# Nanobody edits against a DUF6894 domain

A phenylalanine on a β-strand, facing a helix rich in acidic side chains, distinguishes this site on a DUF6894 domain-containing protein from the Rhizobium/Agrobacterium group. All structures and binding effects described here were computed, and none was measured.

Target sequence: MSSFQFRFWDRDGAVATDEIYEFRDLFAAVDEAKLVLAEMVLDGIPAKSGDVMAVEVVNADGVIAAKVGLTLSVDYPSA

Starting nanobody: QVQLQESGGGLVQAGGSLRLSCAASGNTSGVRGMGWYRQAPGKEREFVAAIMGRVITEYADSVKGRFTISRDNAKNTVYLQMNSLKPEDTAVYYCASIFGGYWGQGTQVTVSS

A model of the two together, with the target as the first chain:
């Protein structure tokens, strides 16, 4: 089991969990981050092109071990 | 849009328990990041608890060990079990969508000594 924390990141800044969560490995923690990101999108879809939403997976050493993100892109092609 | 309805507030003696419910309705489906906040008279609204993802539950330090957040995805309902209540827990409790910016109207919890 390995220890991880999560940071939620959008255009307005980052929010971190205070609690430490145990997962089998980094890939399991990334799966959790993907679910959190999906909930962030469903609950608060980015408002304009260039907006970024992300969940960072932070390991026990305080290092960002993975970043799971989305960028909203709207392209209005010229004729 | 999403509508949030709180219930379960009331008057309780210190050391007692209450269970708050928050039912989400409207055009919603699946699992969503939800939380509870509270505001006492003359104070700023403060975070109480949040639930998101599969395993993430977060609590304010002042309620850790006494409050438990849970959700029933089939009912689109989030719960706050409040045990060992103290007079300083007296506040209006709000259910909120953590990421979506939707808020309930609040339910009063009053803890008497």

Numbering is sequential along each chain, without an antibody scheme. Initially, the nanobody's CDR2 lay against the target's Phe6, Phe8, Tyr21 and Phe23, while CDR1 and CDR3 reached the helix around Glu39 and Asp43. Each round edited the running best and was compared with it.

## Round 1. M52W/E58D

M52W/E58D, in CDR2, ranked far worse and gave no reliable pose. Met52 had packed against the target's Phe8 and Val36, while Glu58 had hydrogen-bonded to the target's Tyr21 and the backbone of Asp18 and Glu19. Tryptophan may have been too bulky, or aspartate too short.

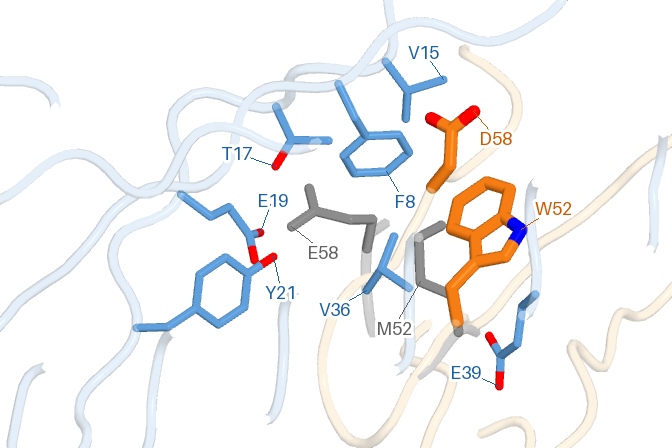
M52W/E58D near the target's Phe8, Glu19, Tyr21 and Val36, with old side chains gray, new ones orange and target residues blue. Each close-up shows one of several predicted models, with close polar atoms joined by dashes; the text goes by what most predictions agree on, which may be fewer bonds.

## Round 2. G100T/Y102E

G100T/Y102E, in CDR3, also ranked far worse, with no dependable pose. Gly100 had only grazed the target's Asp43, and Tyr102 had no stable partner, so the contacts offered little explanation. Added negative charge near the acidic helix was one possible cause.

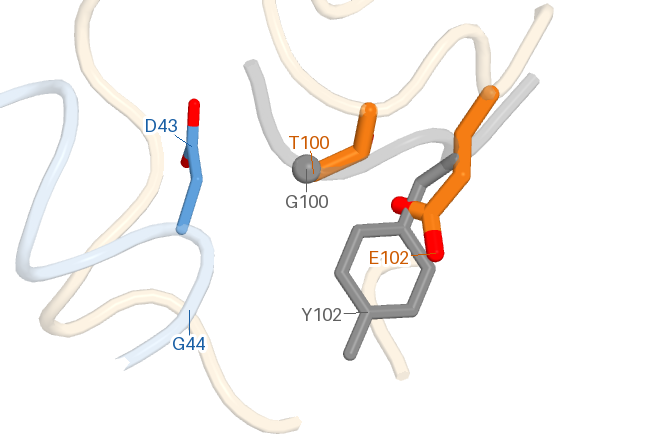
G100T/Y102E beside the target's Asp43 and Gly44.

## Round 3. V31G/G101K

With V31G/G101K the modelled interface improved, and the pair joined the running best. In CDR1, Val31 had packed against the target's Glu39, whereas glycine merely brushed Glu39 and Leu42. Position 101 in CDR3 made no lasting contact before or after. Direct contacts therefore did not explain the gain, although lysine's charge may have suited the acidic surface.

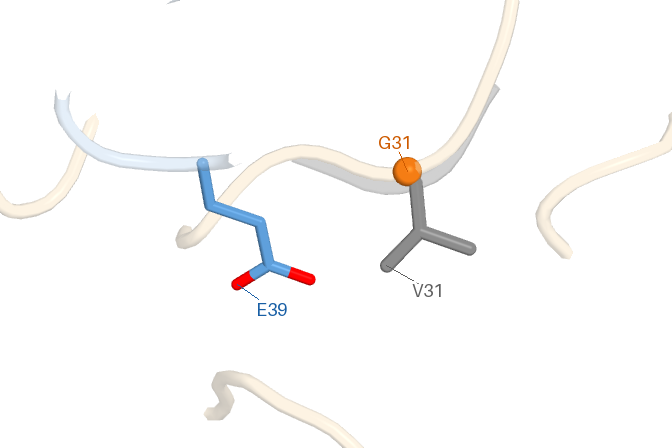
V31G next to the target's Glu39.

## Round 4. I56L/E58M/G100S

I56L/E58M/G100S ranked worse. Leu56 kept isoleucine's contacts and added the target's Phe8, and Ser100 rested against the target's Asp43. Met58, however, retained only packing on the target's Thr17. Losing glutamate's hydrogen bonds probably outweighed the extra packing.

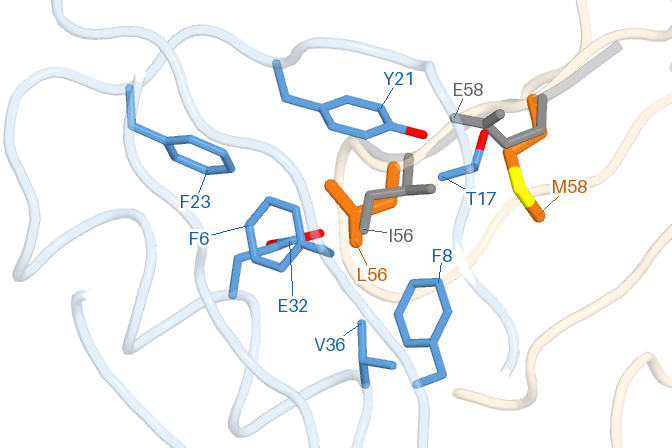
I56L/E58M among the target's Phe6, Phe8, Thr17, Tyr21 and Glu32.

## Round 5. M52L/E58Q/K101G

The modelled interface deteriorated sharply with M52L/E58Q/K101G. Leu52 kept the target's Phe8 but lost Val36, and Gly101, like the lysine, had no stable partner. Gln58, although close to glutamate in shape, lost the hydrogen bonds and only skimmed the target's Asp18. A new salt bridge from the binder's Arg54 to the target's Glu32 evidently did not compensate.

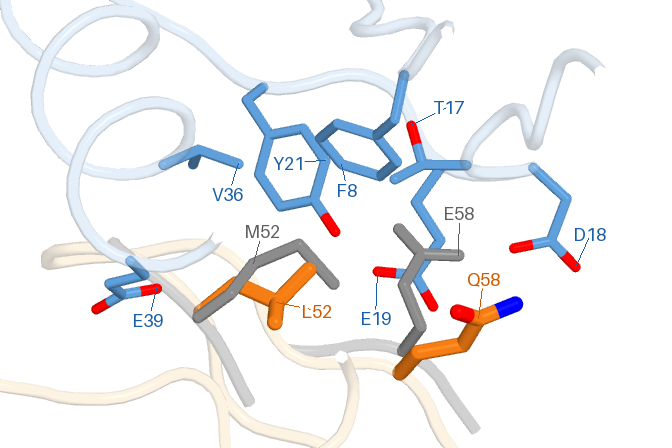
M52L/E58Q with the target's Phe8, Asp18, Glu19, Tyr21 and Val36.

## Round 6. T57N/G100D

T57N/G100D ranked about the same and was not kept. Asn57 preserved the hydrogen bond to the target's Tyr21, a backbone interaction that need not depend on the side chain. Asp100 lost glycine's faint contact with the target's Asp43, while the binder's Ile98 gained a backbone hydrogen bond to that residue.

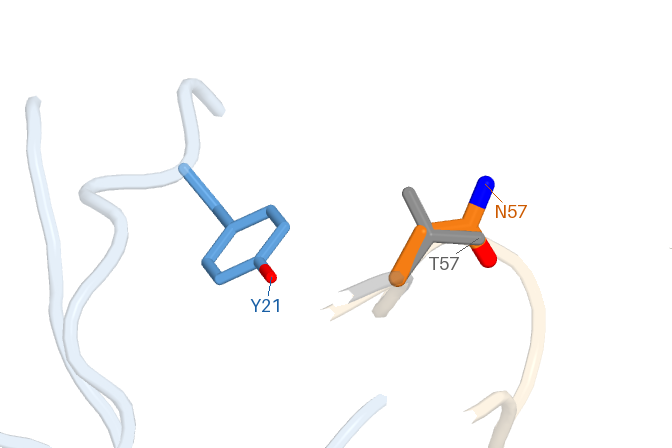
T57N alongside the target's Tyr21.

## Round 7. V55T/Y102F

V55T/Y102F was expected to hurt binding. Thr55 kept the backbone hydrogen bond to the target's Glu32 and added another, but lost valine's packing against Phe23 and Glu32. Position 102 grazed the target's Asp43 either way. The likelier cost was replacing a methyl group with a hydroxyl beside an aromatic ring.

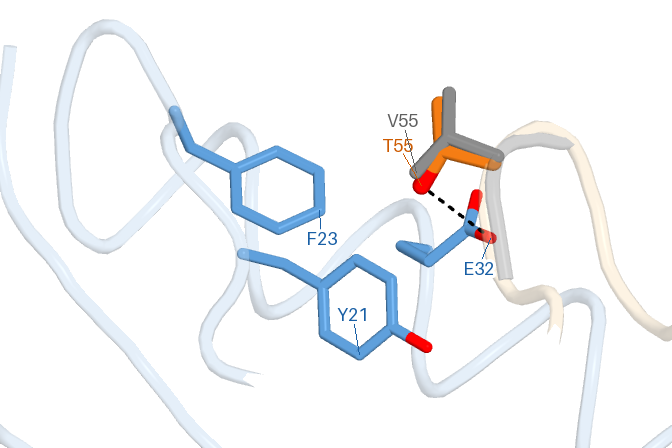
V55T near the target's Tyr21, Phe23 and Glu32.

## Round 8. S97E/Y102F

S97E/Y102F ranked far worse, and no credible pose emerged. Ser97 in CDR3 had hydrogen-bonded to the target's Asp43, so glutamate may have introduced both crowding and charge repulsion. Y102F had also been part of the previous round's loss, and its share remained unclear.

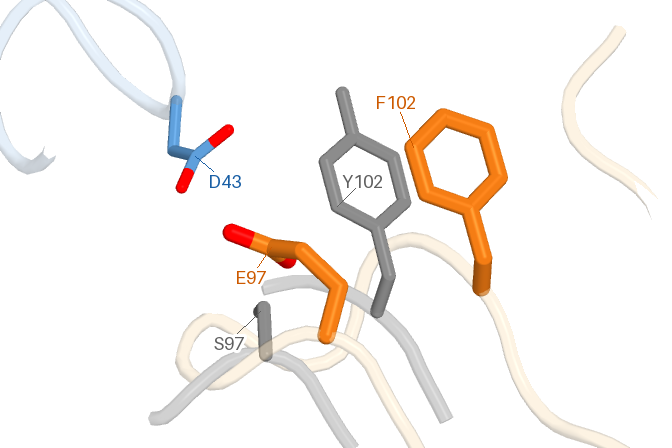
S97E/Y102F around the target's Asp43.

## Round 9. G53R/S97R

G53R/S97R likewise ranked far worse and lacked a reliable pose. The binder's Gly53 backbone had hydrogen-bonded to the target's Glu39, and Ser97 to Asp43. Although arginine complements these acids in charge, such close approaches may have left no room for it.

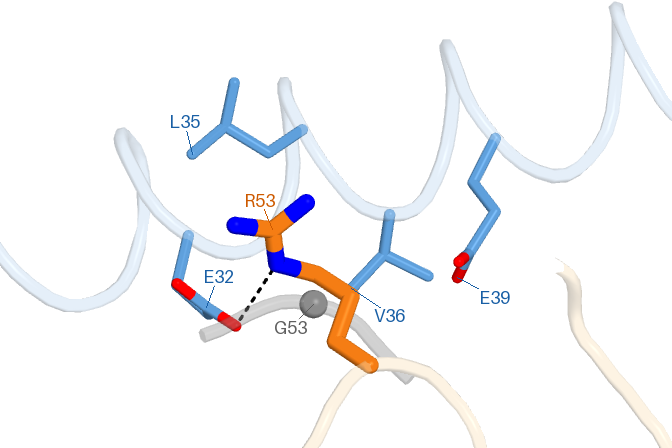
G53R against the target's Glu32, Leu35, Val36 and Glu39.

## Round 10. T28V/F99L

T28V/F99L ranked better and was carried forward. Position 28 in CDR1 stayed clear of the target. Phe99 in CDR3 had packed against the target's Phe8, Val36, Met40 and Asp43, with a backbone hydrogen bond to Asp43, whereas leucine kept only Met40. The binder's Tyr102 now leaned on Asp43. The smaller residue may have let the loop settle, but the contacts alone did not account for the gain.

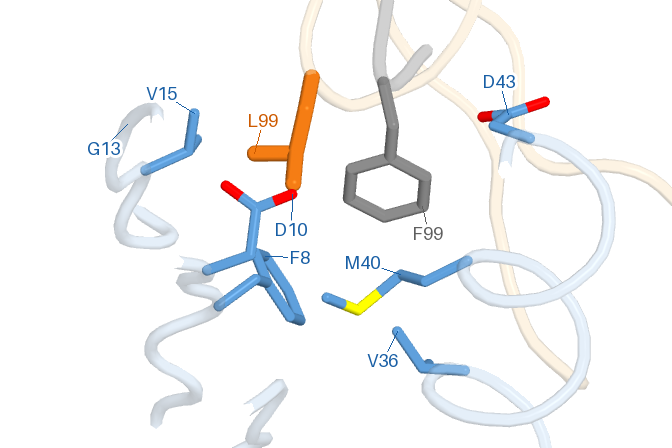
F99L among the target's Phe8, Val36, Met40 and Asp43.

## Round 11. S29T/M52I/T57I

S29T/M52I/T57I was expected to help binding and became the running best. Position 29 still only brushed the target's Leu42, and Ile57 kept the backbone bond to Tyr21. Ile52 added the target's Glu39 to methionine's contacts with Phe8 and Val36. The binder's Ile56, Ile98 and Leu99 also gained packing on Phe8. This nonpolar cluster plausibly drove the improvement, although no edit was tested alone.

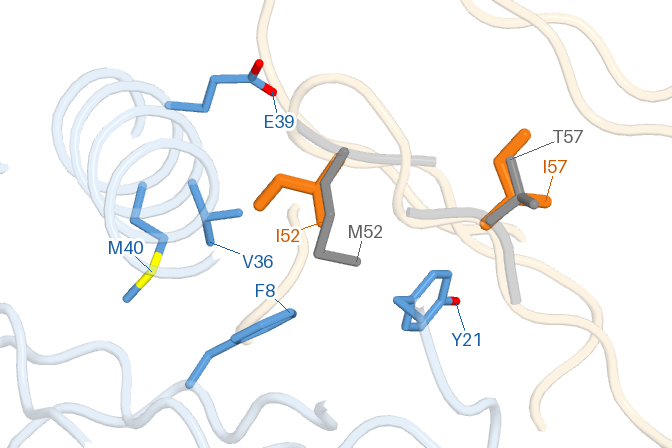
M52I/T57I with the target's Phe8, Tyr21, Val36 and Glu39.

## Round 12. S97Y/I98V/L99V

S97Y/I98V/L99V ranked far worse, leaving no trustworthy pose. Ile98 had touched the target's Phe8, and Leu99 had by then settled against Phe8, Trp9, Asp10, Ala14 and Val15. The valines may have been too short to reach this surface, and tyrosine too large for position 97, where serine had lightly touched the target's Asp43.

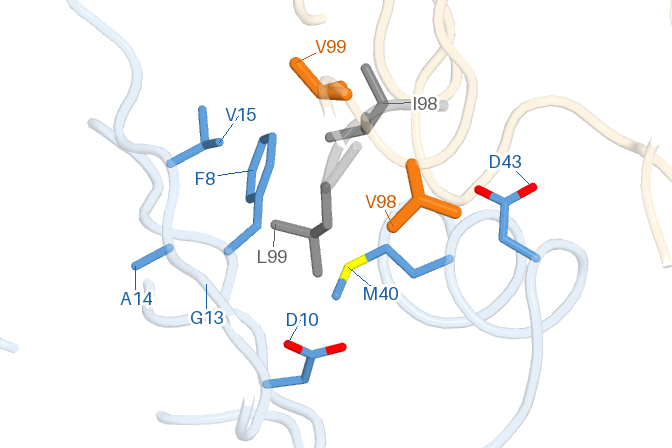
I98V/L99V, laid onto the earlier design's pose, near the target's Phe8, Asp10, Ala14 and Val15.

## Round 13. G33H/L99R

G33H/L99R caused a large deterioration of the modelled interface. In CDR1, Gly33 had made a backbone hydrogen bond to the target's Glu39, while histidine engaged Glu39, Leu42 and Asp43. Arg99 formed a salt bridge with the target's Asp10 and contacted Met40, Asp43 and Gly44, but abandoned Phe8. The binder's Ile98 also left Phe8, and Lys101 lost the salt bridges it had acquired with the target's Asp10 and Asp12. The new polar contacts apparently could not replace these.

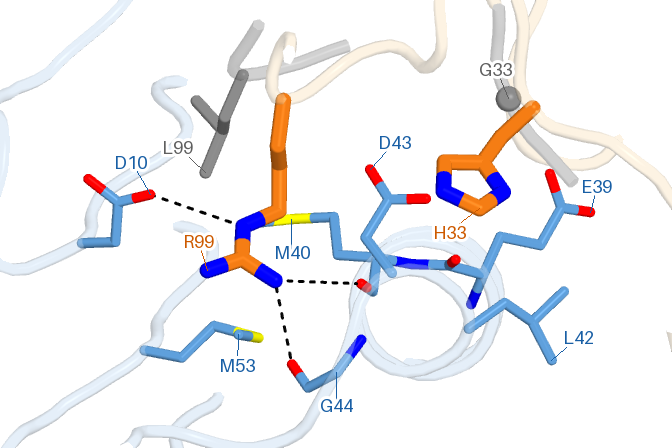
G33H/L99R beside the target's Asp10, Glu39, Met40 and Asp43.

## Round 14. G33Y/E58L

G33Y/E58L ranked far worse. Tyr33 packed along the target's helix and hydrogen-bonded to Asp43, but glycine's backbone bond to Glu39 disappeared. The binder's Arg32 lost its bonds to the target's Leu42 and Asp43, and Leu99 left Phe8, suggesting displacement by the added bulk. Leu58 kept only packing on the target's Thr17.

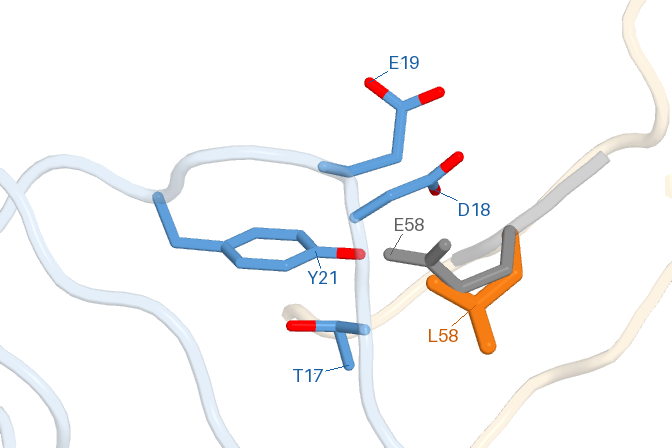
E58L near the target's Thr17, Asp18, Glu19 and Tyr21.

## Round 15. T29L/G33R

T29L/G33R ranked far worse, and no convincing pose was found. Thr29 had only grazed the target's Leu42, making position 33 the stronger suspect. Like histidine and tyrosine, arginine probably crowded the spot where the binder's backbone met the target's Glu39.

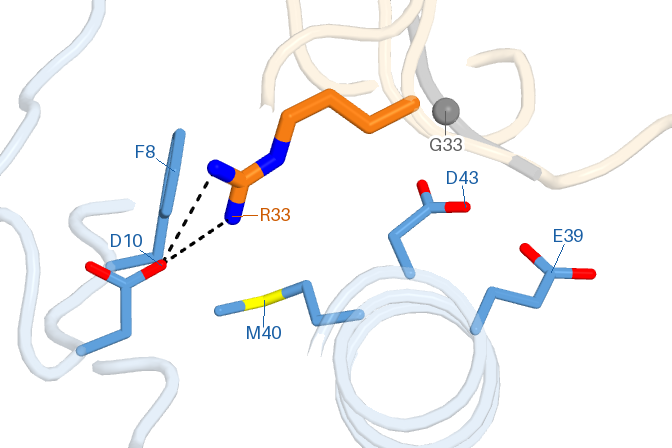
G33R facing the target's Glu39, Met40 and Asp43.

## Round 16. G31F/E58I

G31F/E58I was expected to hurt binding severely. Phe31 packed against the target's Glu39, which glycine had only brushed, but Ile58 lost glutamate's hydrogen bonds and kept just the target's Thr17. The binder's Leu99 also shifted from the target's Phe8, Trp9 and Ala14 toward Met40. Either edit could have disturbed the fit.

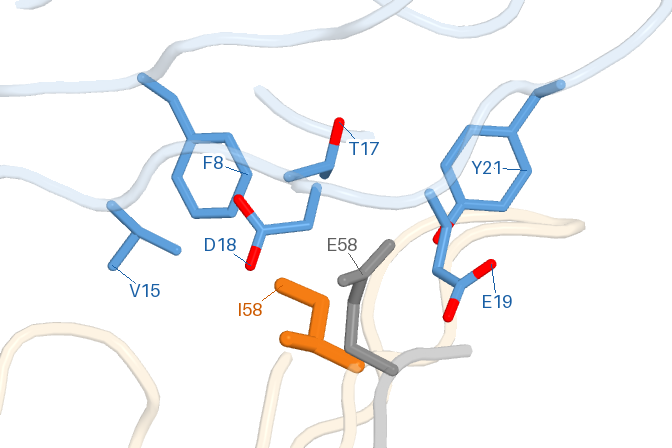
E58I with the target's Thr17, Asp18, Glu19 and Tyr21.

## Round 17. G31D/L99F

G31D/L99F ranked far worse. Asp31 made the same faint contacts as glycine but brought negative charge near the target's Glu39. Phe99 kept the target's Phe8 yet exchanged leucine's other partners for the helix, from Val36 to Asp43. The binder's Ile52 lost the target's Glu39, Ile98 lost Phe8, and Lys101 lost its salt bridge to Asp10. As in round 10, leucine seemed the better fit.

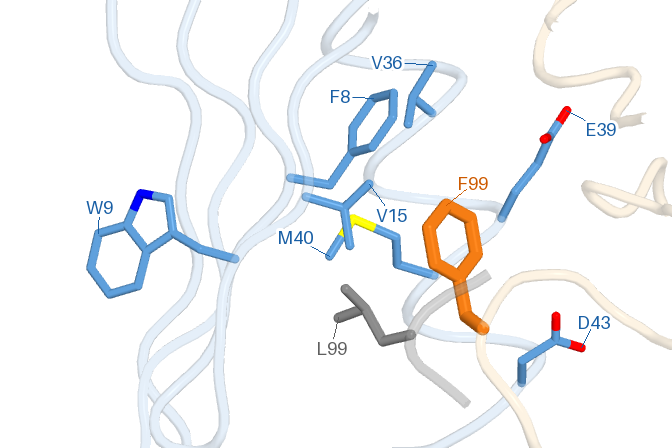
L99F among the target's Phe8, Val15, Val36, Met40 and Asp43.

## The resulting design

The best design came from round 11 and carried T28V/S29T/V31G/M52I/T57I/F99L/G101K. It ranked far better than the start, with a confidently predicted interface.

Final sequence: QVQLQESGGGLVQAGGSLRLSCAASGNVTGGRGMGWYRQAPGKEREFVAAIIGRVIIEYADSVKGRFTISRDNAKNTVYLQMNSLKPEDTAVYYCASILGKYWGQGTQVTVSS

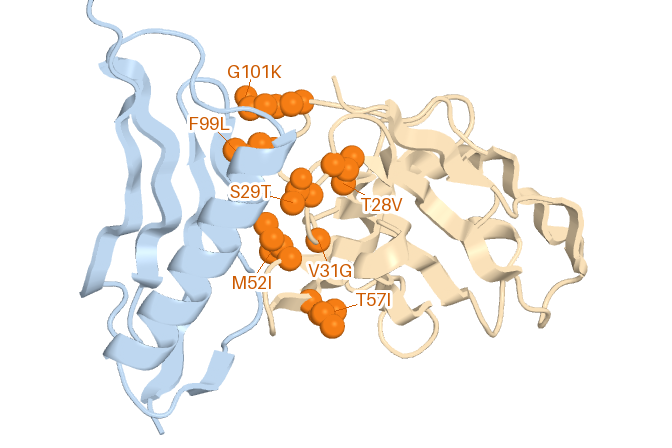
The whole final complex, with the target pale blue, the binder pale orange and side chains that differ from the start as orange spheres.

## What the predictions favored

The predictions favored aliphatic side chains around the target's Phe8, supplied by the binder's Ile52, Ile56, Ile98 and Leu99, with nonpolar Val55 against the target's Phe23. They also favored Glu58, hydrogen-bonded to the target's Tyr21 and the backbone of Asp18 and Glu19. Every design replacing it ranked lower, although each carried other edits too.

Positive charge was accommodated where the binder's Arg32 met the target's Asp43, Lys101 met Asp10 and Asp12, and framework residues Lys64 and Arg71 met Glu19 and Glu39, respectively. Close to the helix, the models preferred small binder residues: glycine at 31, 33 and 53, and serine at 97. They argued against adding bulk at these positions, even with complementary charge, and against trading the packing around the target's Phe8 for extra polar contacts.